Scientist: The target is pantothenate synthetase from an actinomycete, possibly just one domain of it; the enzyme makes pantothenate, vitamin B5. The binder is a 68-residue miniprotein.
Target sequence: MKFIVEVAFPLEPFNTYVRKGTAGAKIGEVLGAIKPEVMYFTDNGVGRGALMIVEVDSASQVPHVTEPLMLNFDASVHYRVAMAPEELQSAGLERYAAG
Starting binder: SMEDYITEKQVYKYDDARFKVVLYFSNGDIFAGVAKVSEDATDEEIEAAVEAKAEELVEMADEAEAAQ

Computed backbone of the complex, before any changes:
């Protein structure tokens, strides 16, 4: 099961990590814990964010996605279900075809 | 406002100073964040911080909806 996860990082504690030179280590801890399929950081001029694709095998894996972000960065997160093309094909959309 | 589409709100205590707030919306979206208080916060102060975080998450949901 895959999720699109959008992350917003508050200025603190992120700024404190930057000033102390520990931001790289904290990011490394998060990436090592989450192991996203894809992750990009972004700065939209208003604040720090990230976009990632994660795969979880079971409900017990959900804390591994959210806890490292929340505990290390006080992050806010938005989850959205993602489907691979073959998963979308297996949904049987052809049954809705009007012909 | 997306506030009208909240189907569930969950609050989890991490420790005396931090509470995870999760909002579920009828469109399938989920927003989560951390409410922070002092370690000696009263129940009323905790509730206020949780509600403030929930309002922030609704604002994020409104912005996400408007960007679509």
């Amino acid at each position: 099961m895959k999720f699109i996860v959008e992350v917003a990082f508050p200025l603190e504690p992120f700024n404190t990590y930057v000033r102390k030179g520990t931001a790289g280590a904290k990011i490394g801890e998060v990436l090592g814990a989450i192991k996203p399929e894809v992750m990009y950081f972004t700065d939209n001029g208003v604040g720090r964010g990230a976009l990632m694709i994660v795969e979880v095998d079971s409900a017990s894996q959900v804390p591994h996605v959210t806890e490292p972000l929340m505990l290390n960065f006080d992050a806010s997160v938005h989850y959205r279900v993602a489907m691979a093309p073959e998963e979308l094909q297996s949904a049987g959309l052809e049954r809705y075809a009007a012909g | 406002s997306m506030e009208d589409y909240i189907t569930e709100k969950q609050v989890y205590k991490y420790d005396d100073a931090r509470f995870k707030v999760v909002l579920y919306f009828s469109n399938g979206d989920i927003f989560a964040g951390v409410a922070k208080v002092s370690e000696d916060a009263t129940d009323e102060e905790i509730e206020a911080a949780v509600e403030a975080k929930a309002e922030e998450l609704v604002e994020m949901a409104d912005e996400a909806e408007a960007a679509q």
What does the site look like?

Colleague: The target offers a helix with P63, H64, E67, M70 and L71, beside a strand running from S76 to R80. D74 sits in the loop between them. It is a mixed surface: greasy patches, with acidic E67 and D74 on one side and basic R80 on the other. Every structure and every outcome we discuss is computed, not measured.

Scientist: And how does the starting binder meet it?

Colleague: Mostly through three strands. On strand 1, Y14 hydrogen-bonds to E67 and packs against E67, M70 and L71. On strand 2, R18 hydrogen-bonds to the backbone of L71, and K20 forms a salt bridge with E67. Strand 3 pairs with the target's strand through the backbones of I30 and A32, while D29 reaches H78 and R80 and K36 reaches D74. From the binder's helix, M60 packs on S76.

Scientist: Trial 1 combines K36L and E56I. K36, on strand 3, has a salt bridge with target D74; E56, on the helix, only grazes S76. What happens?

Colleague: The pair is predicted to weaken binding, so the incumbent stays. The model can't place either new side chain reliably. Leucine has no charge to offer D74, which probably hurts, though E56I may contribute.

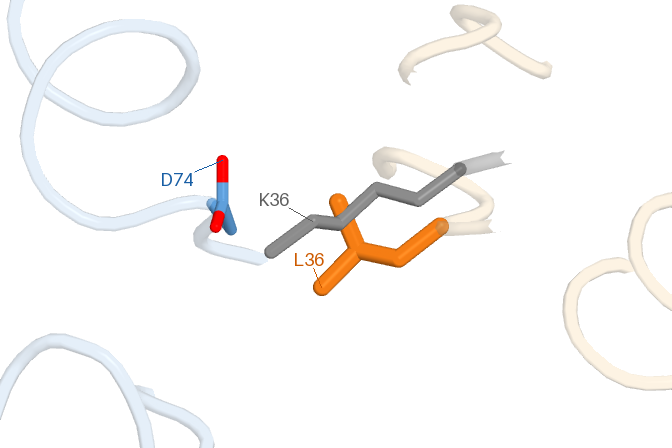
Close-up of K36L in trial 1, with the old side chain gray, the new one orange and target residue D74 blue. These views use one predicted model apiece and draw its polar contacts as dashes; the text counts only contacts that most of the models share.

Scientist: Trial 2 is Y14F with R18P. Y14 bonds to E67 and packs on the target's helix; R18 holds the backbone of L71.

Colleague: Predicted affinity falls, and the incumbent is kept. Neither replacement gets a dependable position. Neither phenylalanine nor proline has a side chain that can hydrogen-bond, so both polar links are likely lost. The trial can't say which matters more.

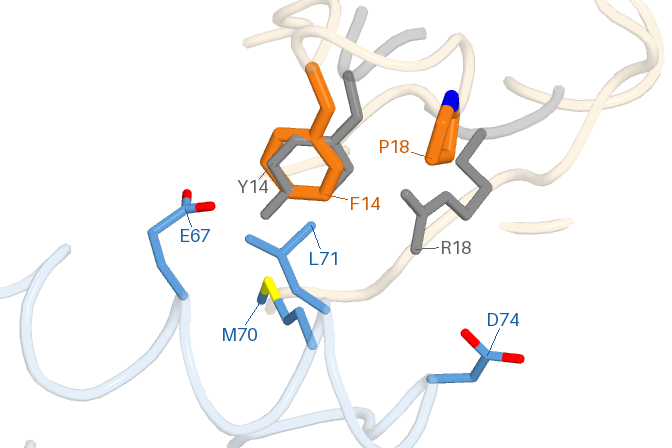
Close-up of Y14F and R18P in trial 2, with target residues E67, M70, L71 and D74.

Scientist: Trial 3 has three substitutions: Y14F again, D29P and K36L. D29, on strand 3, hydrogen-bonds to H78 and pairs with R80. The other two old residues hold E67 and D74.

Colleague: The predicted effect is negative, and nothing is carried forward. The new side chains have no reliable modelled position. All three replacements are nonpolar where the old residues made polar contacts, a plausible shared cause that leaves the blame undivided.

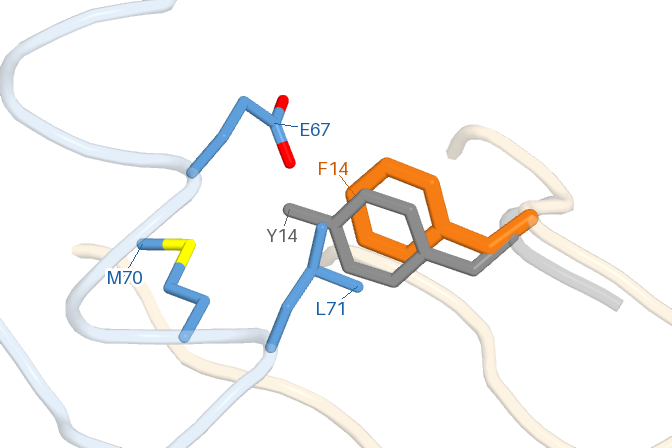
Close-up of Y14F in trial 3, the variant laid onto the earlier design's pose, with target residues E67, M70 and L71.

Scientist: Trial 4 puts Y14K, D29R and F31Y together. We've covered the first two old residues; F31 packs on H78 from strand 3.

Colleague: This combination is predicted to destabilize the complex, so the incumbent survives. Again the model is unsure where the new groups sit. D29R sets a positive charge near the target's R80, where like charges should repel, but the other two substitutions could also be costly.

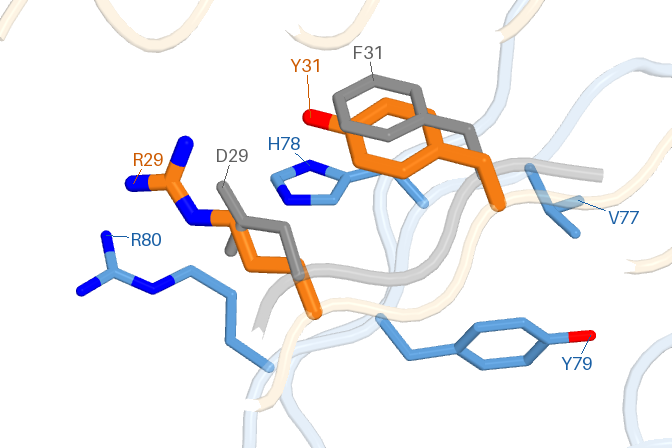
Close-up of D29R and F31Y in trial 4, with target residues V77, H78, Y79 and R80.

Scientist: Trial 5 is Q10E plus I30L. Q10, on strand 1, has no steady target contact. I30 packs on Y79 and pairs with it backbone to backbone.

Colleague: Predicted affinity rises, and both substitutions join the incumbent. L30 keeps the same two contacts with Y79, and elsewhere K20 gains a hydrogen bond to the backbone of P63. The contacts at the changed positions don't explain the gain, and neither substitution can claim it alone.

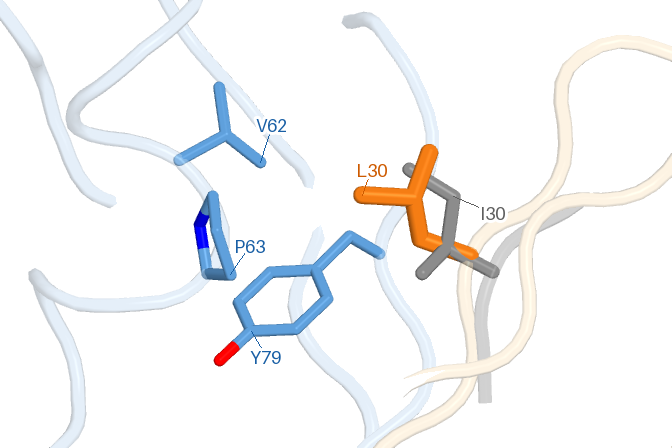
Close-up of I30L in trial 5, with target residues V62, P63 and Y79.

Scientist: Trial 6 adds E3A and F31V. E3 lies in a loop away from the target, and F31 packs on H78.

Colleague: The pair is predicted to strengthen binding by a large margin and becomes the new incumbent. V31 still packs on H78. Elsewhere, D29 now forms its salt bridge with R80 and M60 reaches V77 and H78, while Y14 gives up its packing on M70. A smaller side chain at 31 may let its neighbors settle closer, but E3A isn't ruled out as a contributor.

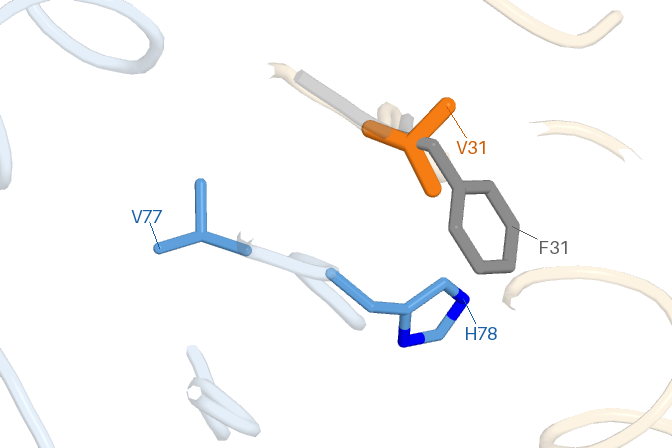
Close-up of F31V in trial 6, with target residues V77 and H78.

Scientist: Trial 7 tests R18Y and D29W. In this incumbent, R18 holds L71's backbone and also pairs with D74, while D29 bonds to H78 and pairs with R80.

Colleague: Predicted affinity drops sharply, and the incumbent is unchanged. Neither aromatic side chain is placed with confidence. Both substitutions remove a charge that faces an opposite one on the target, which likely explains much of the loss.

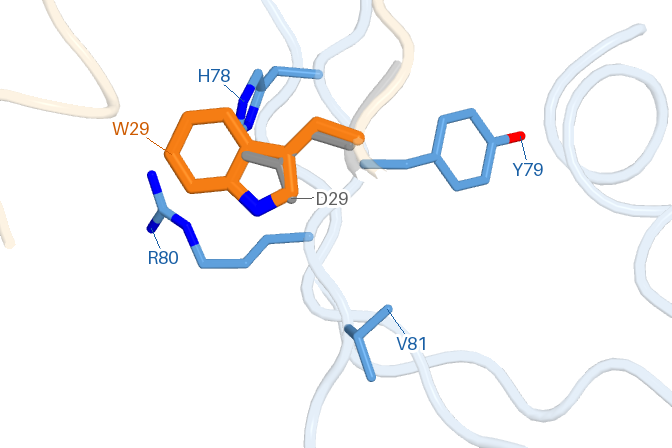
Close-up of D29W in trial 7, the variant laid onto the earlier design's pose, with target residues H78, Y79, R80 and V81.

Scientist: Trial 8 is V31G with E56Q. V31 packs on H78, and E56 just brushes S76.

Colleague: Predicted binding is essentially level, so the incumbent stays. G31 makes only light contact with V77, H78 and Y79, and Q56 has no lasting contact. Y14 regains M70, the backbone of L30 bonds to H78 and M60 touches E6, but L30 loses V62. Perhaps these shifts cancel out.

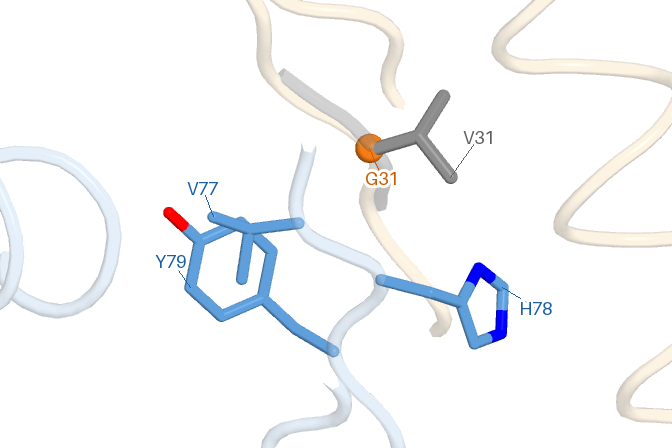
Close-up of V31G in trial 8, with target residues V77, H78 and Y79.

Scientist: Trial 9 brings D29S, E56R and E65K. D29 grips H78 and R80; the two helix glutamates lightly touch S76 and R80 respectively.

Colleague: The predicted effect is strongly negative, and the incumbent holds. None of the three new side chains has a trustworthy position. Negative charge near R80 is lost at 29 and reversed at 65, a likely cause, though the trial doesn't separate the three.

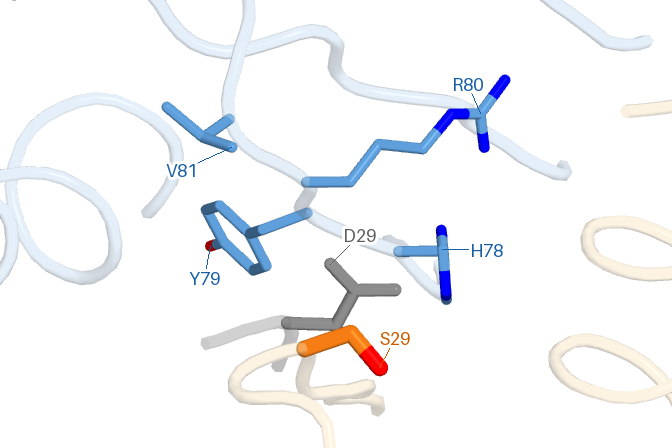
Close-up of D29S in trial 9, with target residues H78, Y79, R80 and V81.

Scientist: Trial 10 pairs D29Y with K36A. That affects the salt bridges to R80 and D74.

Colleague: It is predicted to weaken binding severely, and neither substitution is kept. The model doesn't settle on a position for either residue. Tyrosine and alanine are both uncharged, so each probably costs a salt bridge.

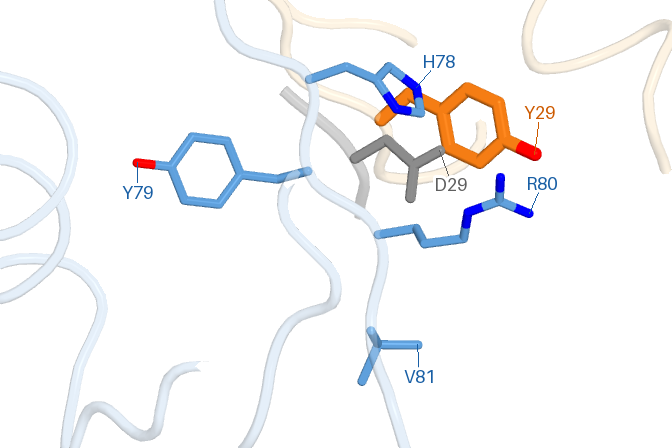
Close-up of D29Y in trial 10, with target residues H78, Y79, R80 and V81.

Scientist: Trial 11 is D29W with E65Y. D29 has the same partners as before, and E65 lightly touches R80.

Colleague: The complex is predicted to be far less stable, so the incumbent remains. Here W29 is placed, packing on H78 and R80, while Y65 has no steady contact. K36 gains a bond to the backbone of E12, but V22 loses P63, L30 loses V62 and A64 loses H78. Packing by tryptophan doesn't appear to replace aspartate's charge.

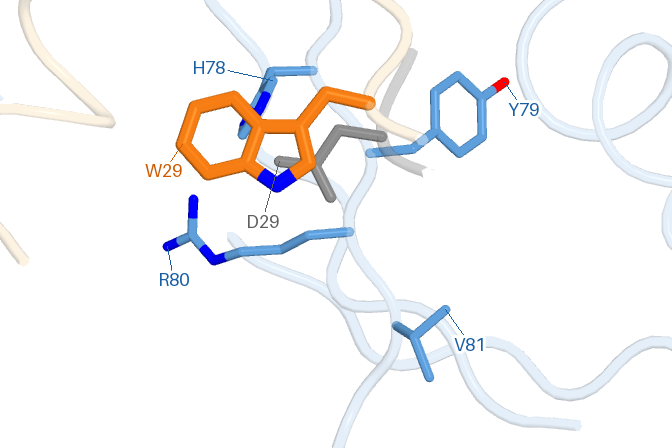
Close-up of D29W in trial 11, with target residues H78, Y79, R80 and V81.

Scientist: Trial 12 changes L30E, L57F and M60K. L30 packs on V62, P63 and Y79; L57 grazes S76; M60 packs on S76, V77 and H78.

Colleague: Predicted affinity falls steeply, and the incumbent stands. No new side chain is reliably positioned. Two substitutions put charge where nonpolar side chains were packing, which is probably unfavorable, but L57F muddies the account.

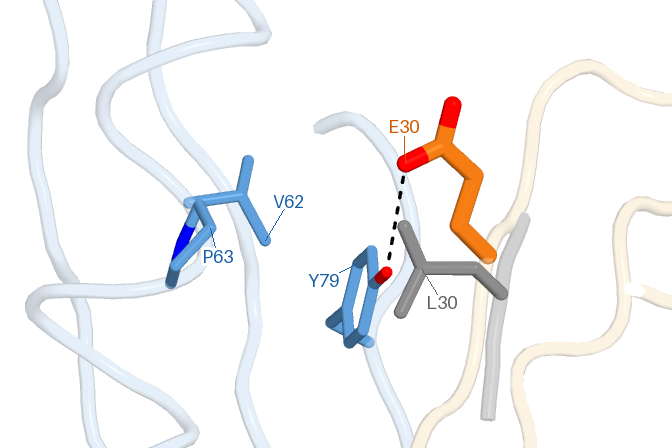
Close-up of L30E in trial 12, with target residues V62, P63 and Y79.

Scientist: Trial 13 has M60Q and A61L. M60 covers S76, V77 and H78, and neighboring A61 barely meets H78.

Colleague: Binding is predicted to be much weaker, and the incumbent is retained. L61 does pack on H78, but Q60 has no steady contact. V22 loses P63, D29 loses its packing on R80 and L30 loses V62. Glutamine's polarity suits this greasy spot poorly, it seems, and L61 doesn't make up for it.

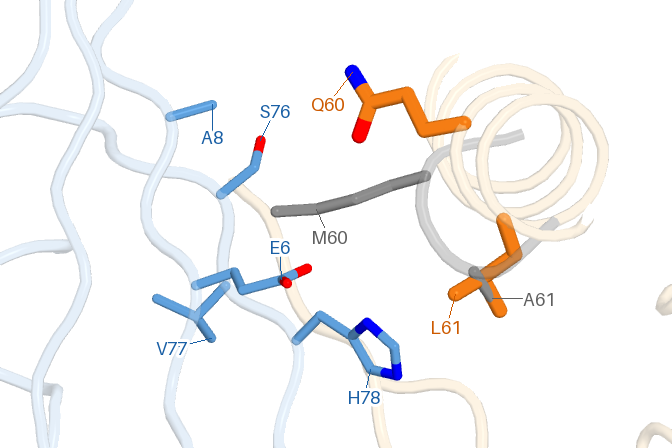
Close-up of M60Q and A61L in trial 13, with target residues E6, A8, S76, V77 and H78.

Scientist: Trial 14 is L30Y with M60F. Both old residues are packing residues, as before.

Colleague: The predicted effect is heavily negative, so neither is adopted. Yet Y30 keeps all of L30's contacts, and F60 adds E6, V7 and A8 to M60's. The only listed loss is V22 on P63. The contacts don't explain this result; more touching isn't always predicted to be better.

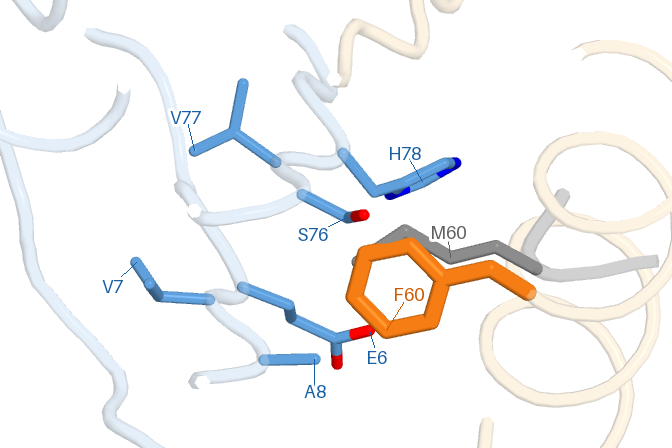
Close-up of M60F in trial 14, with target residues E6, V7, A8, S76, V77 and H78.

Scientist: Trial 15 combines R18Y, A64Q and E65K. R18 holds L71 and D74. A64, on the helix, packs on H78 and its backbone bonds to R80, which E65 also grazes.

Colleague: Predicted affinity decreases greatly, and the incumbent is untouched. The new side chains can't be located with confidence. R18Y removes the charge facing D74 and E65K puts a positive one near R80, so charge is a likely factor, with A64Q's share unknown.

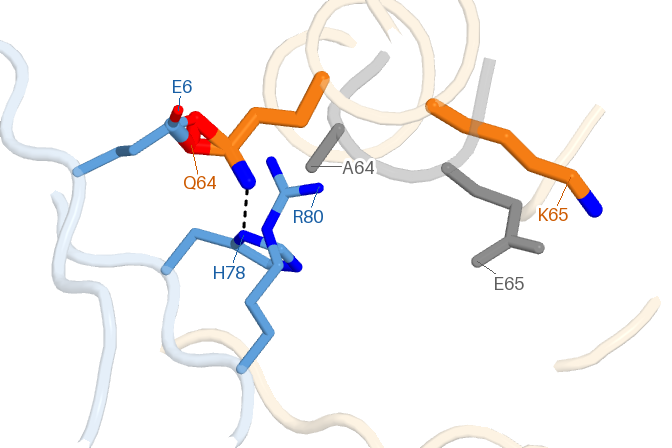
Close-up of A64Q and E65K in trial 15, with target residues E6, H78 and R80.

Scientist: Trial 16 is M60V plus A64T, two helix positions that both pack on H78.

Colleague: It is predicted to destabilize the complex badly, leaving the incumbent in place. Neither residue has a dependable modelled position. Valine is shorter than methionine and may not reach as far, but A64T could be equally responsible.

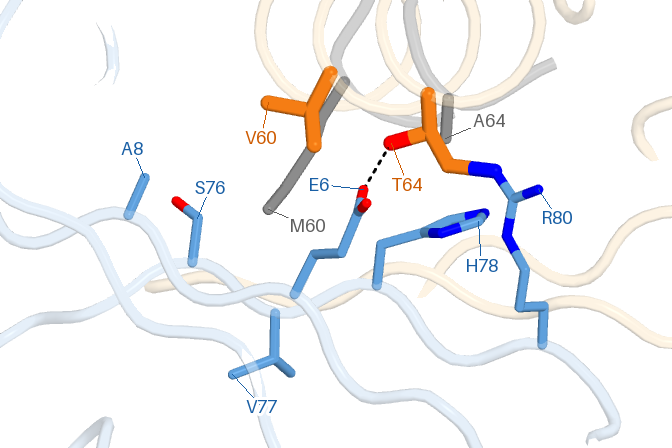
Close-up of A64T and M60V in trial 16, with target residues E6, A8, S76, V77, H78 and R80.

Scientist: Trial 17 tries Y24I and M60I. Y24, on strand 2, only skims P63; M60 has its usual three partners.

Colleague: Predicted binding is much poorer, and the incumbent persists. I60 only skims S76 and H78, and I24 has no steady contact. K20 loses its bond to P63's backbone, V22 its packing on P63 and D29 its packing on R80. Isoleucine is also shorter than methionine, which may explain the thin contact at 60.

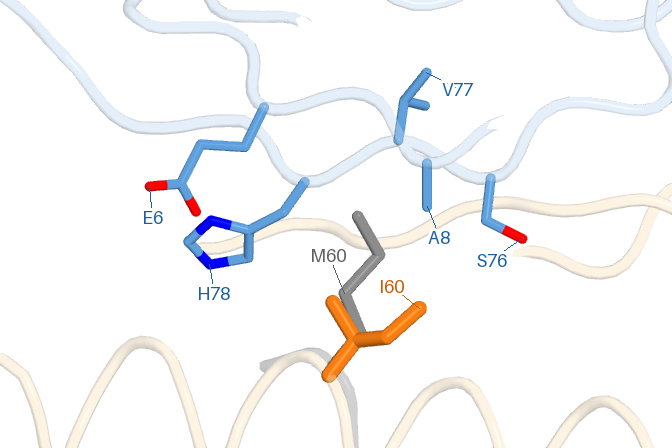
Close-up of M60I in trial 17, with target residues E6, A8, S76, V77 and H78.

Scientist: Trial 18 is K20R with A64H. K20 pairs with E67, packs on E67 and M70, and hydrogen-bonds to H64 and the backbone of P63, all on the target. The binder's own A64 packs on H78.

Colleague: Predicted affinity plunges, and the incumbent stays. R20 keeps the salt bridge and M70 but loses the other contacts. The binder's new histidine bonds to E6 and packs on E6 and H78. A32 gains Y79, while L30 loses V62 and V34 loses D74. Positive charge at 20 seems not to be enough by itself, though A64H clouds the comparison.

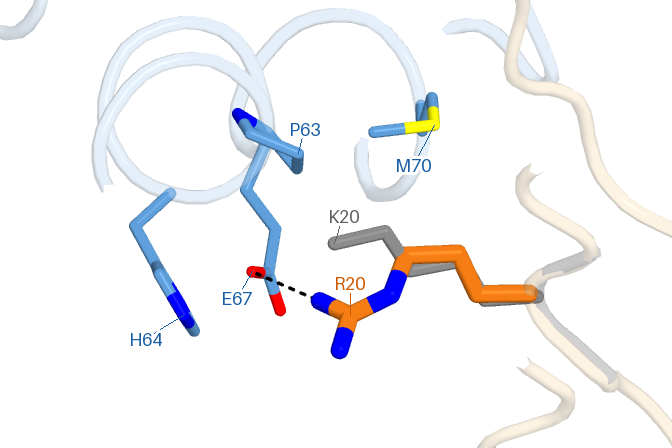
Close-up of K20R in trial 18, with target residues P63, H64, E67 and M70.

Scientist: Trial 19 combines T7I, V31G and A54V. T7 and A54 have no steady target contact, and V31 packs on H78.

Colleague: The trio is predicted to strengthen binding, and all three enter the incumbent. G31 only brushes V77 and Y79, and I7 and V54 still don't touch the target. L30's backbone bonds to H78, A32 packs on Y79 and K36 reaches E12's backbone, while L30 loses V62 and M60 loses H78. V31G was neutral alongside E56Q, so T7I or A54V may matter here, but the contacts don't show how.

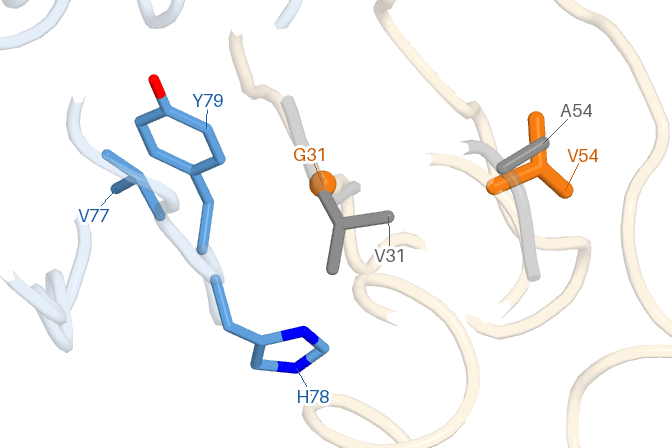
Close-up of V31G and A54V in trial 19, with target residues V77, H78 and Y79.

Scientist: So which design finishes as the overall best?

Colleague: This one, carrying E3A, T7I, Q10E, I30L, F31G and A54V relative to the start. It is predicted to bind far better than the starting design, and its modelled interface is confident.
Final binder: SMADYIIEKEVYKYDDARFKVVLYFSNGDLGAGVAKVSEDATDEEIEAAVEAKVEELVEMADEAEAAQ

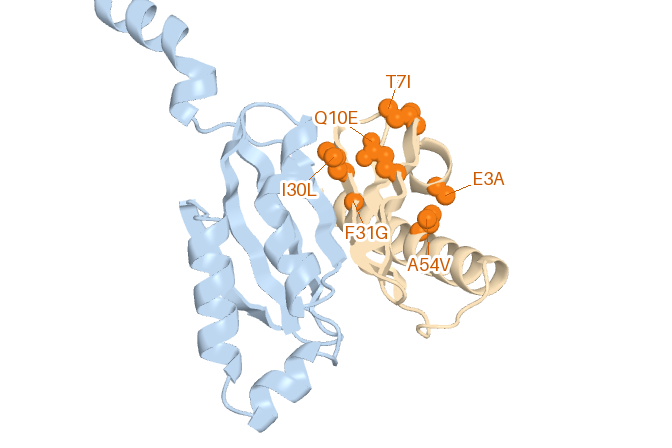
The whole final complex, with the target pale blue, the binder pale orange and the side chains that differ from the start as orange spheres.

Scientist: What does this target want from a binder?

Colleague: The predictions favor matching its charges first. Position 29 wants aspartate, facing H78 and R80: proline, arginine, tryptophan, serine and tyrosine all came out worse, always in company. Positions 18, 20 and 36 favor arginine, lysine and lysine, facing D74, E67 and D74. Y14 seems to need its hydroxyl for E67, and E65 is best left acidic beside R80.

Scientist: And the greasy positions?

Colleague: Leucine is favored at 30, against P63 and Y79; glutamate and tyrosine fared badly there, each alongside a change at M60. Position 60 favors methionine: lysine, glutamine, phenylalanine, valine and isoleucine all did much worse, though never alone. A64 is best kept small, since glutamine, threonine and histidine all sat in losing combinations. Position 31 accepts valine or glycine, so bulk isn't needed there.

Scientist: What should a designer avoid?

Colleague: Avoid trading a charged partner for a greasy or aromatic one, putting positive charge near R80, or counting contacts as proof of improvement. Positions away from the target deserve attention too, as some winning combinations included them. Because the substitutions came in groups, the predictions support these patterns more firmly than any single cause.